Q: The target is a DUF493 domain-containing protein from Helicobacter, and the binder is a nanobody, numbered sequentially.
Target: MQEIEGKPQIDYPTQWEYRIIGKDKKELEEIVKGIFPSSYTLKDGNTSHGGKFVSIVVSTEVASEEERNELFAKLKNHPHISMVL
Starting binder: QVQLVESGGGVVQPGRSLRLSCAASGSSFILIGVGWYRQAPGKQRELVASILVVLDVTNYADSVKGRFTISRDNSKNTMYLQMNSLKPEDTAVYYCYADAYSISPTAGPRFYDYWGQGTQVTVSS

Co-folded model of the target and the binder:
């Protein structure tokens, strides 16, 4: 099988960051605690957009593309997460 | 990386209008949000208006609602703040702000924030 240009090449395991946007910071932190089974770090997102939205950044080691995508999907599908990047 | 440059500040009488501009230049990036902050002497920097670009949501500080309008021109990578019915309490240095990310094919997304250098707005009779 041959790969043509344009495919990403990520060596696993690797650190990965997710930017998570929602309406309540403590709620976002609790959601992350429930989704991420291994150690992770949190930092405040770079958003002072005011109003109803807040953001955090979650960094964790992912062992594979499958794990990376599974975590993304769990975040994206959570009803109280407005956006994940 | 991104550089933000404000313009349009000045000295005006109460009741008049000003339009601030913030031009963004630099390397490839994807905007998450943009906004205007202000800082009066002796006060903390406060949010004035913002656009959360990824959700297309606009927000204003209560003190400026109905008087100020934030907007963007995507074709020029420029953000604007239209300031109508200016009051002395609007006197401050106004900063533009951008929140962005880039995607590395070998390392995934990385998140950044950028601040302009500020432009002075003075409202006095």
């Amino acid at each position: 099988m041959q790969e043509i240009e344009g495919k990403p090449q990520i060596d696993y395991p690797t650190q990965w960051e997710y930017r998570i946007i929602g309406k309540d910071k403590k709620e976002l932190e609790e959601i992350v605690k429930g989704i991420f089974p291994s150690s992770y770090t949190l930092k405040d997102g770079n958003t002072s957009h005011g109003g109803k939205f807040v953001s955090i950044v979650v960094s964790t080691e992912v062992a594979s593309e499958e794990e990376r995508n599974e975590l993304f999907a769990k975040l994206k599908n959570h009803p109280h997460i407005s956006m994940v990047l | 990386q991104v550089q933000l440059v404000e313009s349009g500040g000045g000295v005006v009488q109460p009741g008049r209008s000003l339009r601030l501009s913030c031009a963004a230049s630099g390397s490839s990036f994807i905007l998450i949000g943009v906004g205007w902050y202000r800082q009066a002497p002796g006060k903390q920097r406060e949010l004035v208006a913002s656009i959360l670009v990824v959700l297309d949501v606009t927000n204003y500080a209560d003190s400026v609602k109905g008087r100020f309008t934030i907007s963007r021109d995507n074709s020029k990578n420029t953000m604007y703040l239209q300031m109508n019915s200016l009051k002395p309490e609007d006197t401050a240095v106004y900063y533009c702000y951008a929140d962005a990310y880039s995607i590395s094919p070998t390392a995934g997304p990385r998140f950044y924030d950028y601040w302009g250098q500020g432009t002075q707005v003075t409202v006095s009779s």
Every structure here, and every gain, loss or lack of change, is a computational estimate, not a measurement. Round 1 makes two CDR3 edits, Y97P and T106M. Verdict on the pair?

A: Detrimental, by a wide margin, in the predictions. In the starting model Y97 lies against the target's N46, while T106 only grazes its Q9 and I10. With both edits the binder can't be placed reliably, so there are no new contacts to read. Proline does remove an aromatic ring from N46, which may contribute, but the edits aren't separated.

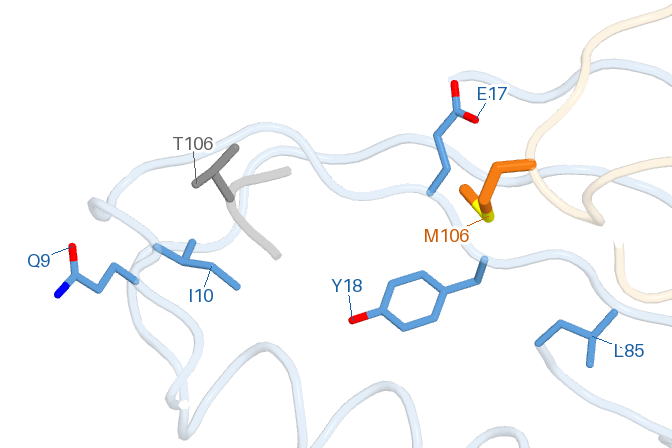
T106M laid onto the earlier design's pose, near the target's Q9, I10, E17, Y18 and L85 (old side chain gray, new one orange, target residues blue). The close-ups each come from a single predicted structure, whose polar contacts are dashed; the description keeps to bonds found in a majority of the models.

Q: Round 2 goes back to the starting binder, still the incumbent, with N59G in CDR2 and Y97N and P105G in CDR3. Estimate whether the trio improves, impairs or maintains binding.

A: It likely impairs binding. N59 rests on the target's G50 and G51; G59 just brushes G50. N97 trades the tyrosine's packing on N46 for a hydrogen bond to it, and G105 loses the backbone pairing P105 had with Q9. Glycine has no side chain to offer, a plausible part of the loss, though the three shares can't be told apart.

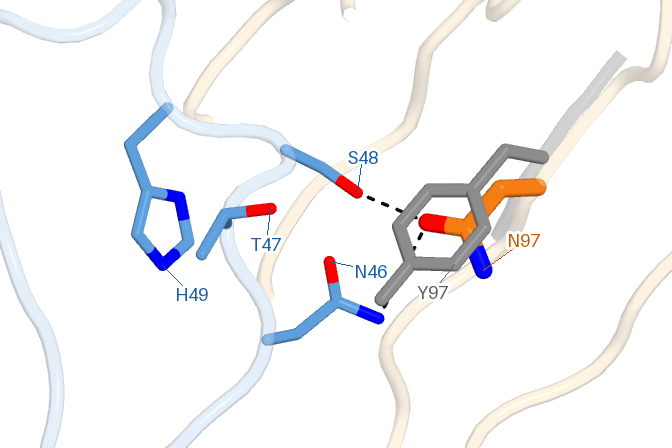
Y97N beside the target's N46, T47, S48 and H49.

Q: Say we engineered S50Y in CDR2, plus T106R and F111M in CDR3, into the same incumbent. Gain, loss or no real change in binding?

A: A large loss is predicted. S50 hydrogen-bonds to the backbone of the target's H49, and F111 covers a broad patch: E17, Y18, R19, V57 and L85. T106 has only its light touch on Q9 and I10. The edited binder has no dependable pose, so what replaces these contacts is unknown. Methionine is greasy but lacks phenylalanine's flat ring, which may matter on that patch.

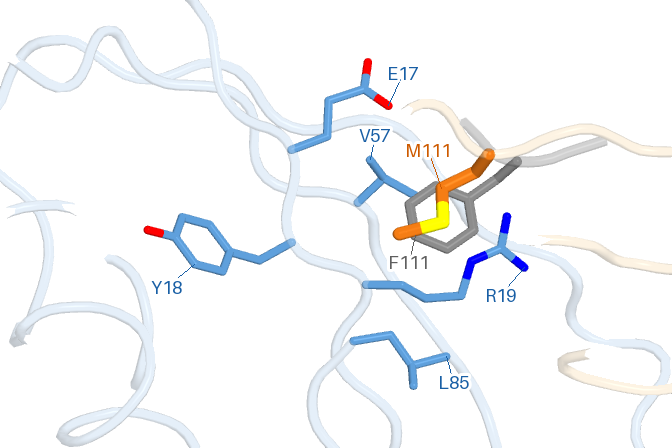
F111M against the target's E17, Y18, R19, V57 and L85.

Q: Round 4: L52I in CDR2, with D99S and D113S in CDR3. Verdict?

A: Detrimental, and strongly so, by the model's estimate. L52 sits on the target's I21, H49 and F53. D99 forms a salt bridge with R19 and also packs on N46 and H49, while D113 merely skims N46. Again the model gives no trustworthy placement. Serine carries no charge, so D99S would give up the salt bridge; that is a likely factor, not an isolated one.

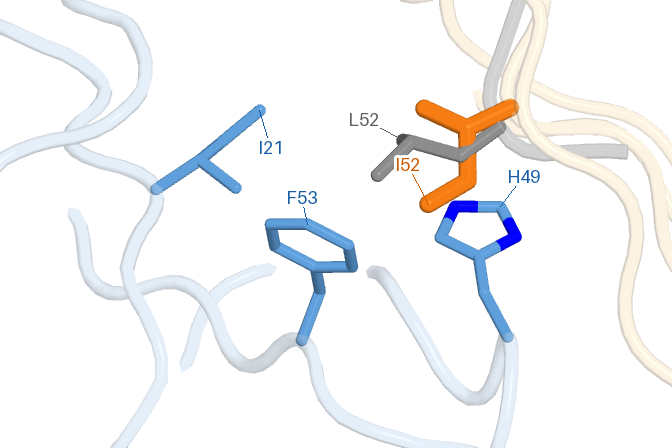
L52I laid onto the earlier design's pose, by the target's I21, H49 and F53.

Q: Now L31V in CDR1 and P109Q in CDR3, on the unchanged incumbent. Estimate whether they improve, impair or maintain binding.

A: They likely improve it. P109 only packs on the target's W16. Q109 keeps that and adds side-chain hydrogen bonds to Q2 and to the backbones of E17 and L85, plus a backbone pairing with E17. Nearby, I103 now packs on I4 and W16, and P105 pairs with D11's backbone, though Y101 leaves L85. Glutamine's polar side chain can form bonds proline's cannot, which probably helps. Residue 31 has no steady contact before or after, so its share is unclear. Both edits carry forward in the new incumbent.

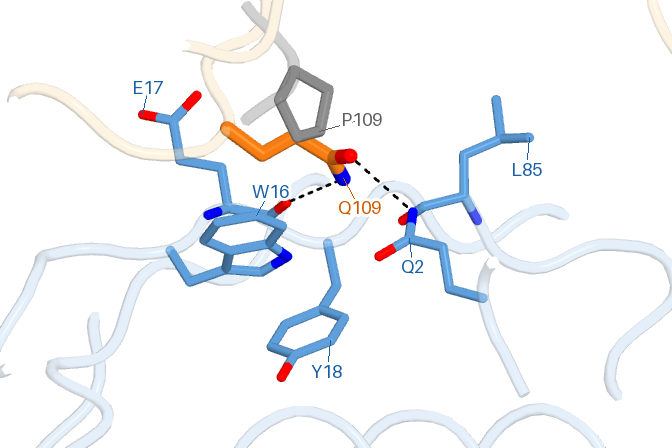
P109Q among the target's Q2, W16, E17, Y18 and L85.

Q: Say we engineered T106R and Q109N, both in CDR3, into that new incumbent. Gain, loss or no real change?

A: A large loss is expected. N109 still packs on the target's W16 and bonds with E17, but the links to Q2 and L85's backbone disappear. Asparagine has the same amide on a shorter chain, so reach may be the problem. Residue 106 grazes D11 and T14 either way, and N59 drops G51. Arginine's part in the result stays open.

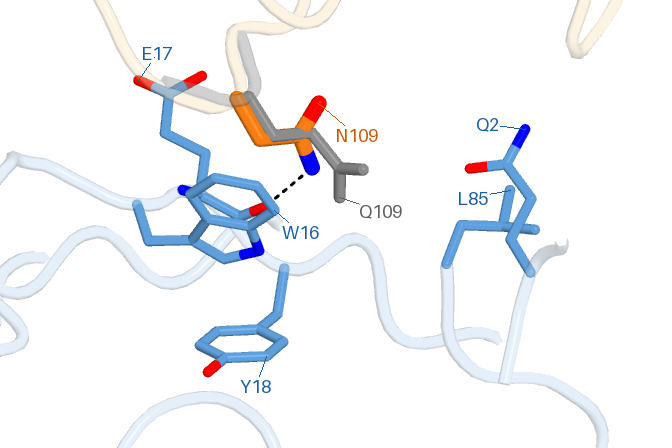
Q109N among the target's Q2, W16, E17, Y18 and L85.

Q: Round 7 combines V57L in CDR2 with Y97Q and D99W in CDR3. Verdict?

A: Detrimental, the predictions say. D99's salt bridge with the target's R19 and its hydrogen bond to H49 give way to W99 packing on T47 and H49. Q97 only grazes N46 and T47, where Y97 packed on T47. L57 loses F53, as do L52 and L55. I103 does gain P8 and I10, and G108 a backbone bond to T14. Tryptophan is neutral and can't replace the charge pairing, a likely cost among several.

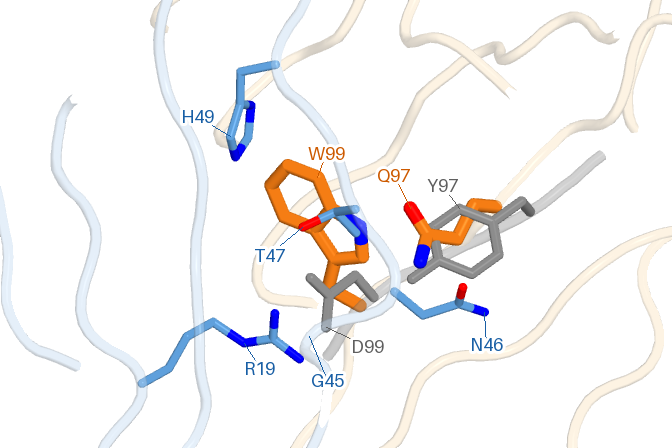
D99W and Y97Q near the target's R19, G45, N46, T47 and H49.

Q: Next, two CDR3 neighbours: R110N and F111Q. Estimate whether they improve, impair or maintain binding.

A: They likely impair it, severely. R110 packs on the target's E17. F111 spans E17, Y18, R19, V57 and L85, and its backbone bonds to E17. The altered binder finds no settled pose. Glutamine swaps a nonpolar ring for a polar chain, a poor match for V57 and L85, though R110N may share the blame.

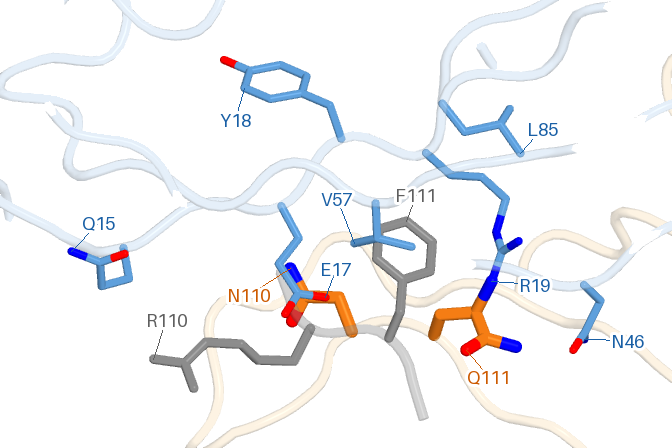
F111Q and R110N near the target's Q15, E17, Y18, R19, N46, V57 and L85.

Q: Say we engineered I30F in CDR1 and G108L in CDR3 into the incumbent. Gain, loss or no real change?

A: A large loss, as modelled. F30 only brushes the target's E3. L108 does pack on W16, where G108 had just touched T14, Q15 and W16. But I103 leaves W16, and the backbone pairings of P105 with D11 and Q109 with E17 break. Y97 gains H49 and Y101 gains L85. Leucine's bulk may be crowding its neighbours, though I30F is not ruled out.

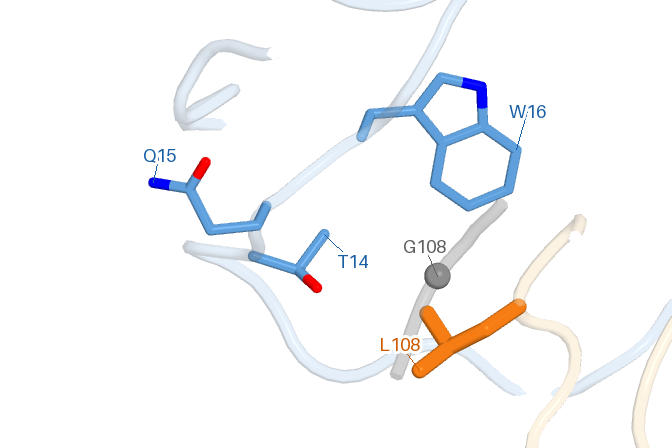
G108L beside the target's T14, Q15 and W16.

Q: Round 10: V57A in CDR2 and P105L in CDR3. Verdict?

A: Detrimental, on the computed ranking. A57 still packs on the target's F53. L105 packs on P8 and Q9, but the backbone pairing with D11 goes; I103 also loses I4, and Q109 loses Q2. Added greasy contact apparently doesn't repay those losses, though V57A's effect isn't isolated.

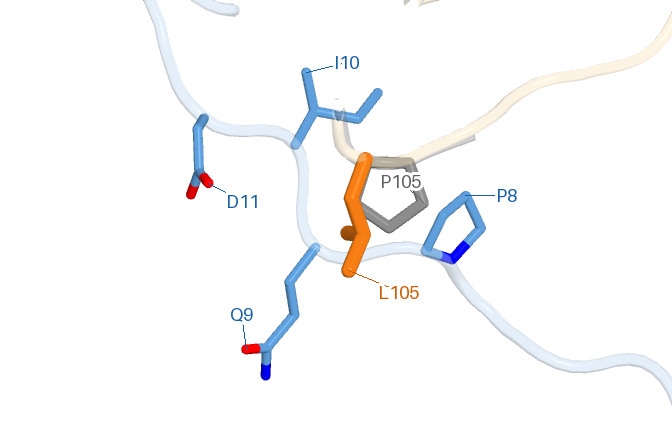
P105L near the target's P8, Q9, I10 and D11.

Q: R110L and F111Y come next, both in CDR3. Estimate whether they improve, impair or maintain binding.

A: They likely impair it badly. Y111 keeps an aromatic ring and adds a hydroxyl; L110 removes a positive charge next to the target's acidic E17. No credible pose emerges, so the contacts can't say which edit hurts. Losing that charge is one reasonable suspect.

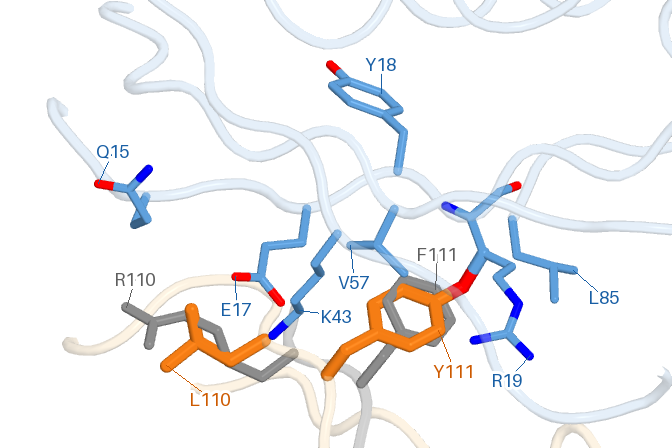
F111Y and R110L near the target's Q15, E17, Y18, R19, K43, V57 and L85.

Q: Say we engineered D99R and F111G, again in CDR3. Gain, loss or no real change?

A: A large loss is predicted. D99 is the partner of the target's R19, and R99 would set positive against positive, which should repel. G111 also strips away the ring that covers E17 to R19, V57 and L85. The model can't settle on a pose, and the two effects stay entangled.

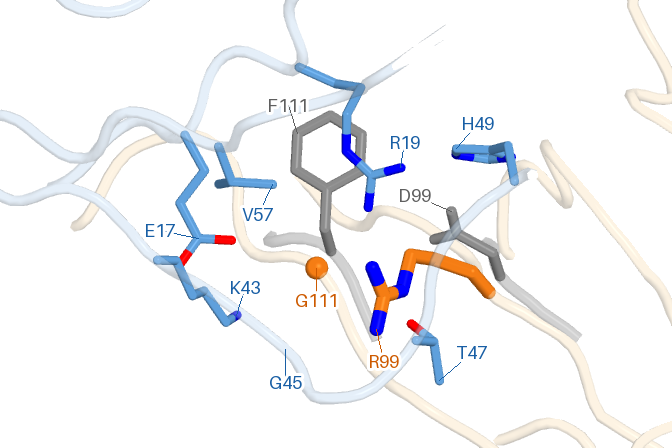
F111G and D99R laid onto the earlier design's pose, near the target's E17, R19, K43, G45, T47, H49 and V57.

Q: Round 13 has V57M and N59Y in CDR2 and I103S in CDR3. Verdict?

A: Detrimental, by prediction. M57 keeps the target's F53, and Y59 keeps G50 but not G51. I103 packs on I4 and W16; S103 only skims W16. Q109 loses Q2, while G108 gains a backbone bond to T14. Serine is small and polar, so it probably suits that greasy spot poorly, but three edits moved together.

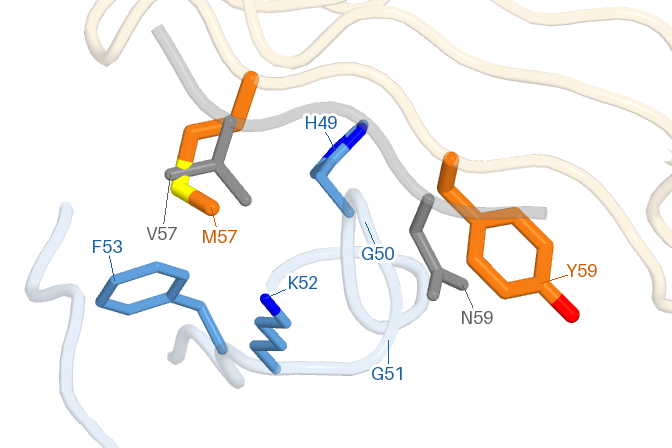
N59Y and V57M near the target's H49, G50, G51, K52 and F53.

Q: I103S returns, now with Y97R, also in CDR3. Estimate whether the pair improves, impairs or maintains binding.

A: It likely impairs binding. R97 packs on the target's N46 instead of T47. S103 again loses I4 and firm contact with W16, Q109 again loses Q2, and G108 again gains T14. That pattern is consistent with serine being too small and polar here, but Y97R could also contribute.

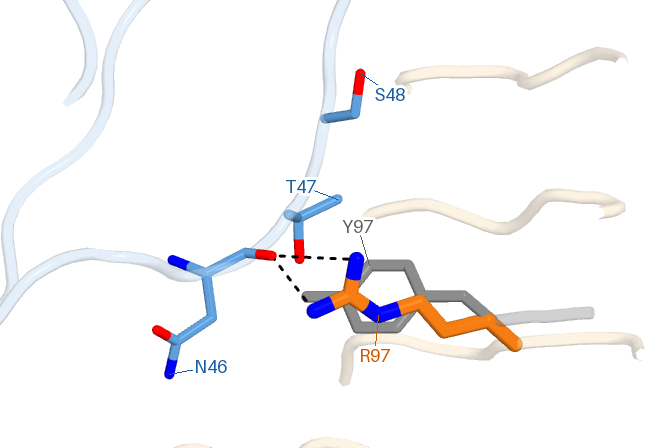
Y97R beside the target's N46, T47 and S48.

Q: Say we engineered I30G in CDR1 and Q109L in CDR3. Gain, loss or no real change?

A: A large loss, by the model's reckoning. L109 still packs on the target's W16 and pairs with E17's backbone, but every side-chain hydrogen bond is gone: Q2 and the backbones of E17 and L85. Leucine is similar in size but nonpolar, which likely explains those missing bonds. N59 also drops G51. Residue 30 has no steady contact either way, so its share is unknown.

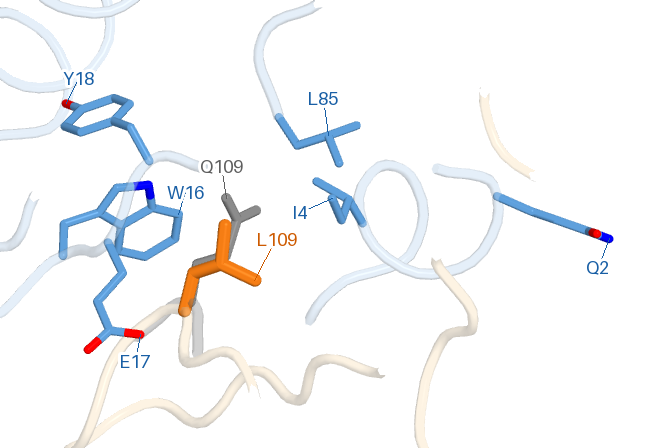
Q109L among the target's Q2, I4, W16, E17, Y18 and L85.

Q: Round 16 keeps Q109 and tries I30G in CDR1 with A100V and A107S in CDR3. Verdict?

A: Beneficial, in the predictions. The contacts hardly explain it: residues 30 and 100 have no steady contact before or after, and residue 107 grazes the target's T14 and Q15 both times. I103 gains P8, while N59 loses G51. All three edits join the incumbent, without separate credit.

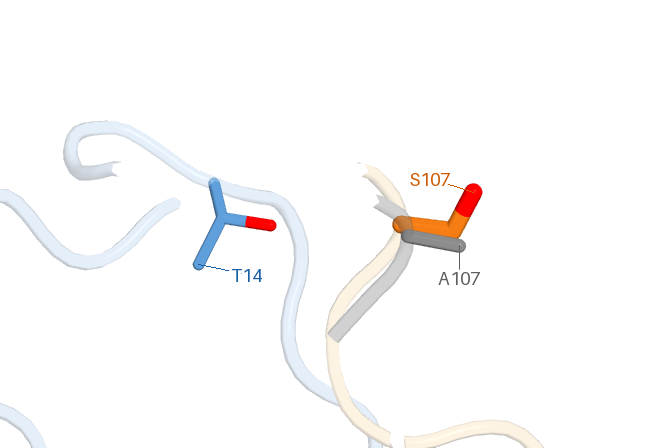
A107S beside the target's T14.

Q: On that updated incumbent, F29R in CDR1 and S102T in CDR3. Estimate whether they improve, impair or maintain binding.

A: They likely improve it. F29 has no steady contact, whereas R29's side chain hydrogen-bonds to the backbone of the target's G6. Elsewhere L52 packs on I21, N59 recovers G51 and Y97 bonds to T47's backbone, while Y37 gives up its bond to S48. Arginine's long polar chain plausibly earns the new link, but T102 touches nothing steadily and its effect is untested alone. Both edits are carried forward.

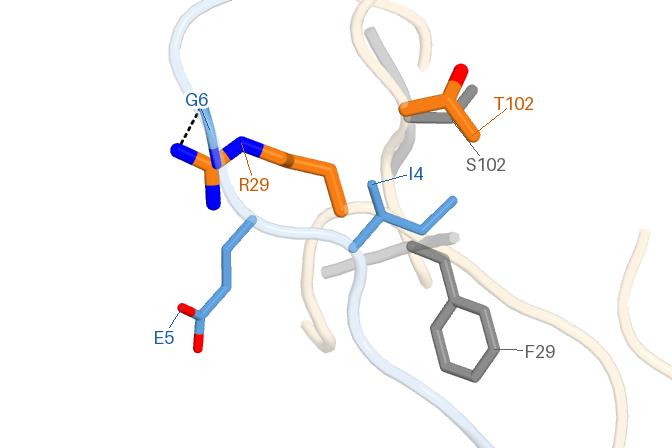
F29R and S102T near the target's I4, E5 and G6.

Q: Which design is best overall?

A: The incumbent after round 17, the last one. It is predicted to be far better than the starting binder, with a confidently modelled interface.
Final binder: QVQLVESGGGVVQPGRSLRLSCAASGSSRGVIGVGWYRQAPGKQRELVASILVVLDVTNYADSVKGRFTISRDNSKNTMYLQMNSLKPEDTAVYYCYADVYTISPTSGQRFYDYWGQGTQVTVSS

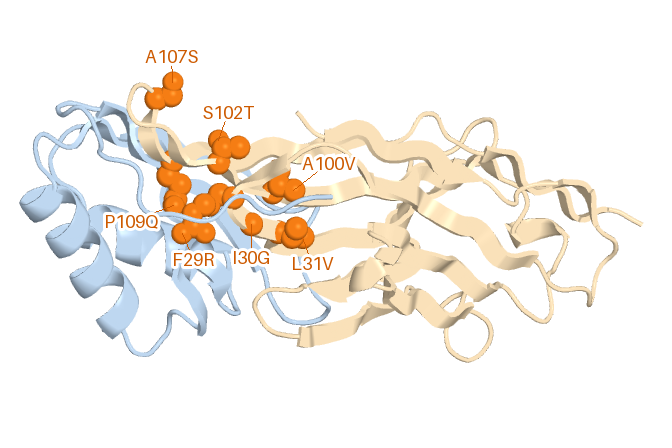
The whole final complex, with the target pale blue, the binder pale orange and the side chains that differ from the start as orange spheres.

Q: So what does this target want from a binder?

A: The predictions favor a CDR3 that combines a greasy anchor, a charge pair and a well-placed amide. Keep F111 on the patch from E17 to R19, V57 and L85: M, Q, Y and G there all came in rounds that fell far behind. Keep D99 opposite R19, since S, W and R all came in losing rounds. At 109, glutamine looks best; N is shorter, L is nonpolar, and both lost bonds. Position 103 wants a greasy side chain near P8 and W16, not serine, and R110's positive charge suits E17.

Tyrosine at 97 is favored over P, N, Q and R beside N46 and T47. Keep G108 small and P105 in place, where its backbone can pair with D11. In CDR2, L52 and L55 give F53 greasy cover, and N59 suits G50 and G51 better than G or Y seems to. Position 57 is less clear, because A and M kept the F53 contact yet still sat in losing rounds. In CDR1, R29 offers a polar link to G6.

Most of these edits were tested in company, so each preference is a lead, not an isolated effect. Avoid uncharged or positive residues facing R19, polar swaps in the greasy patches, and bulk at 108.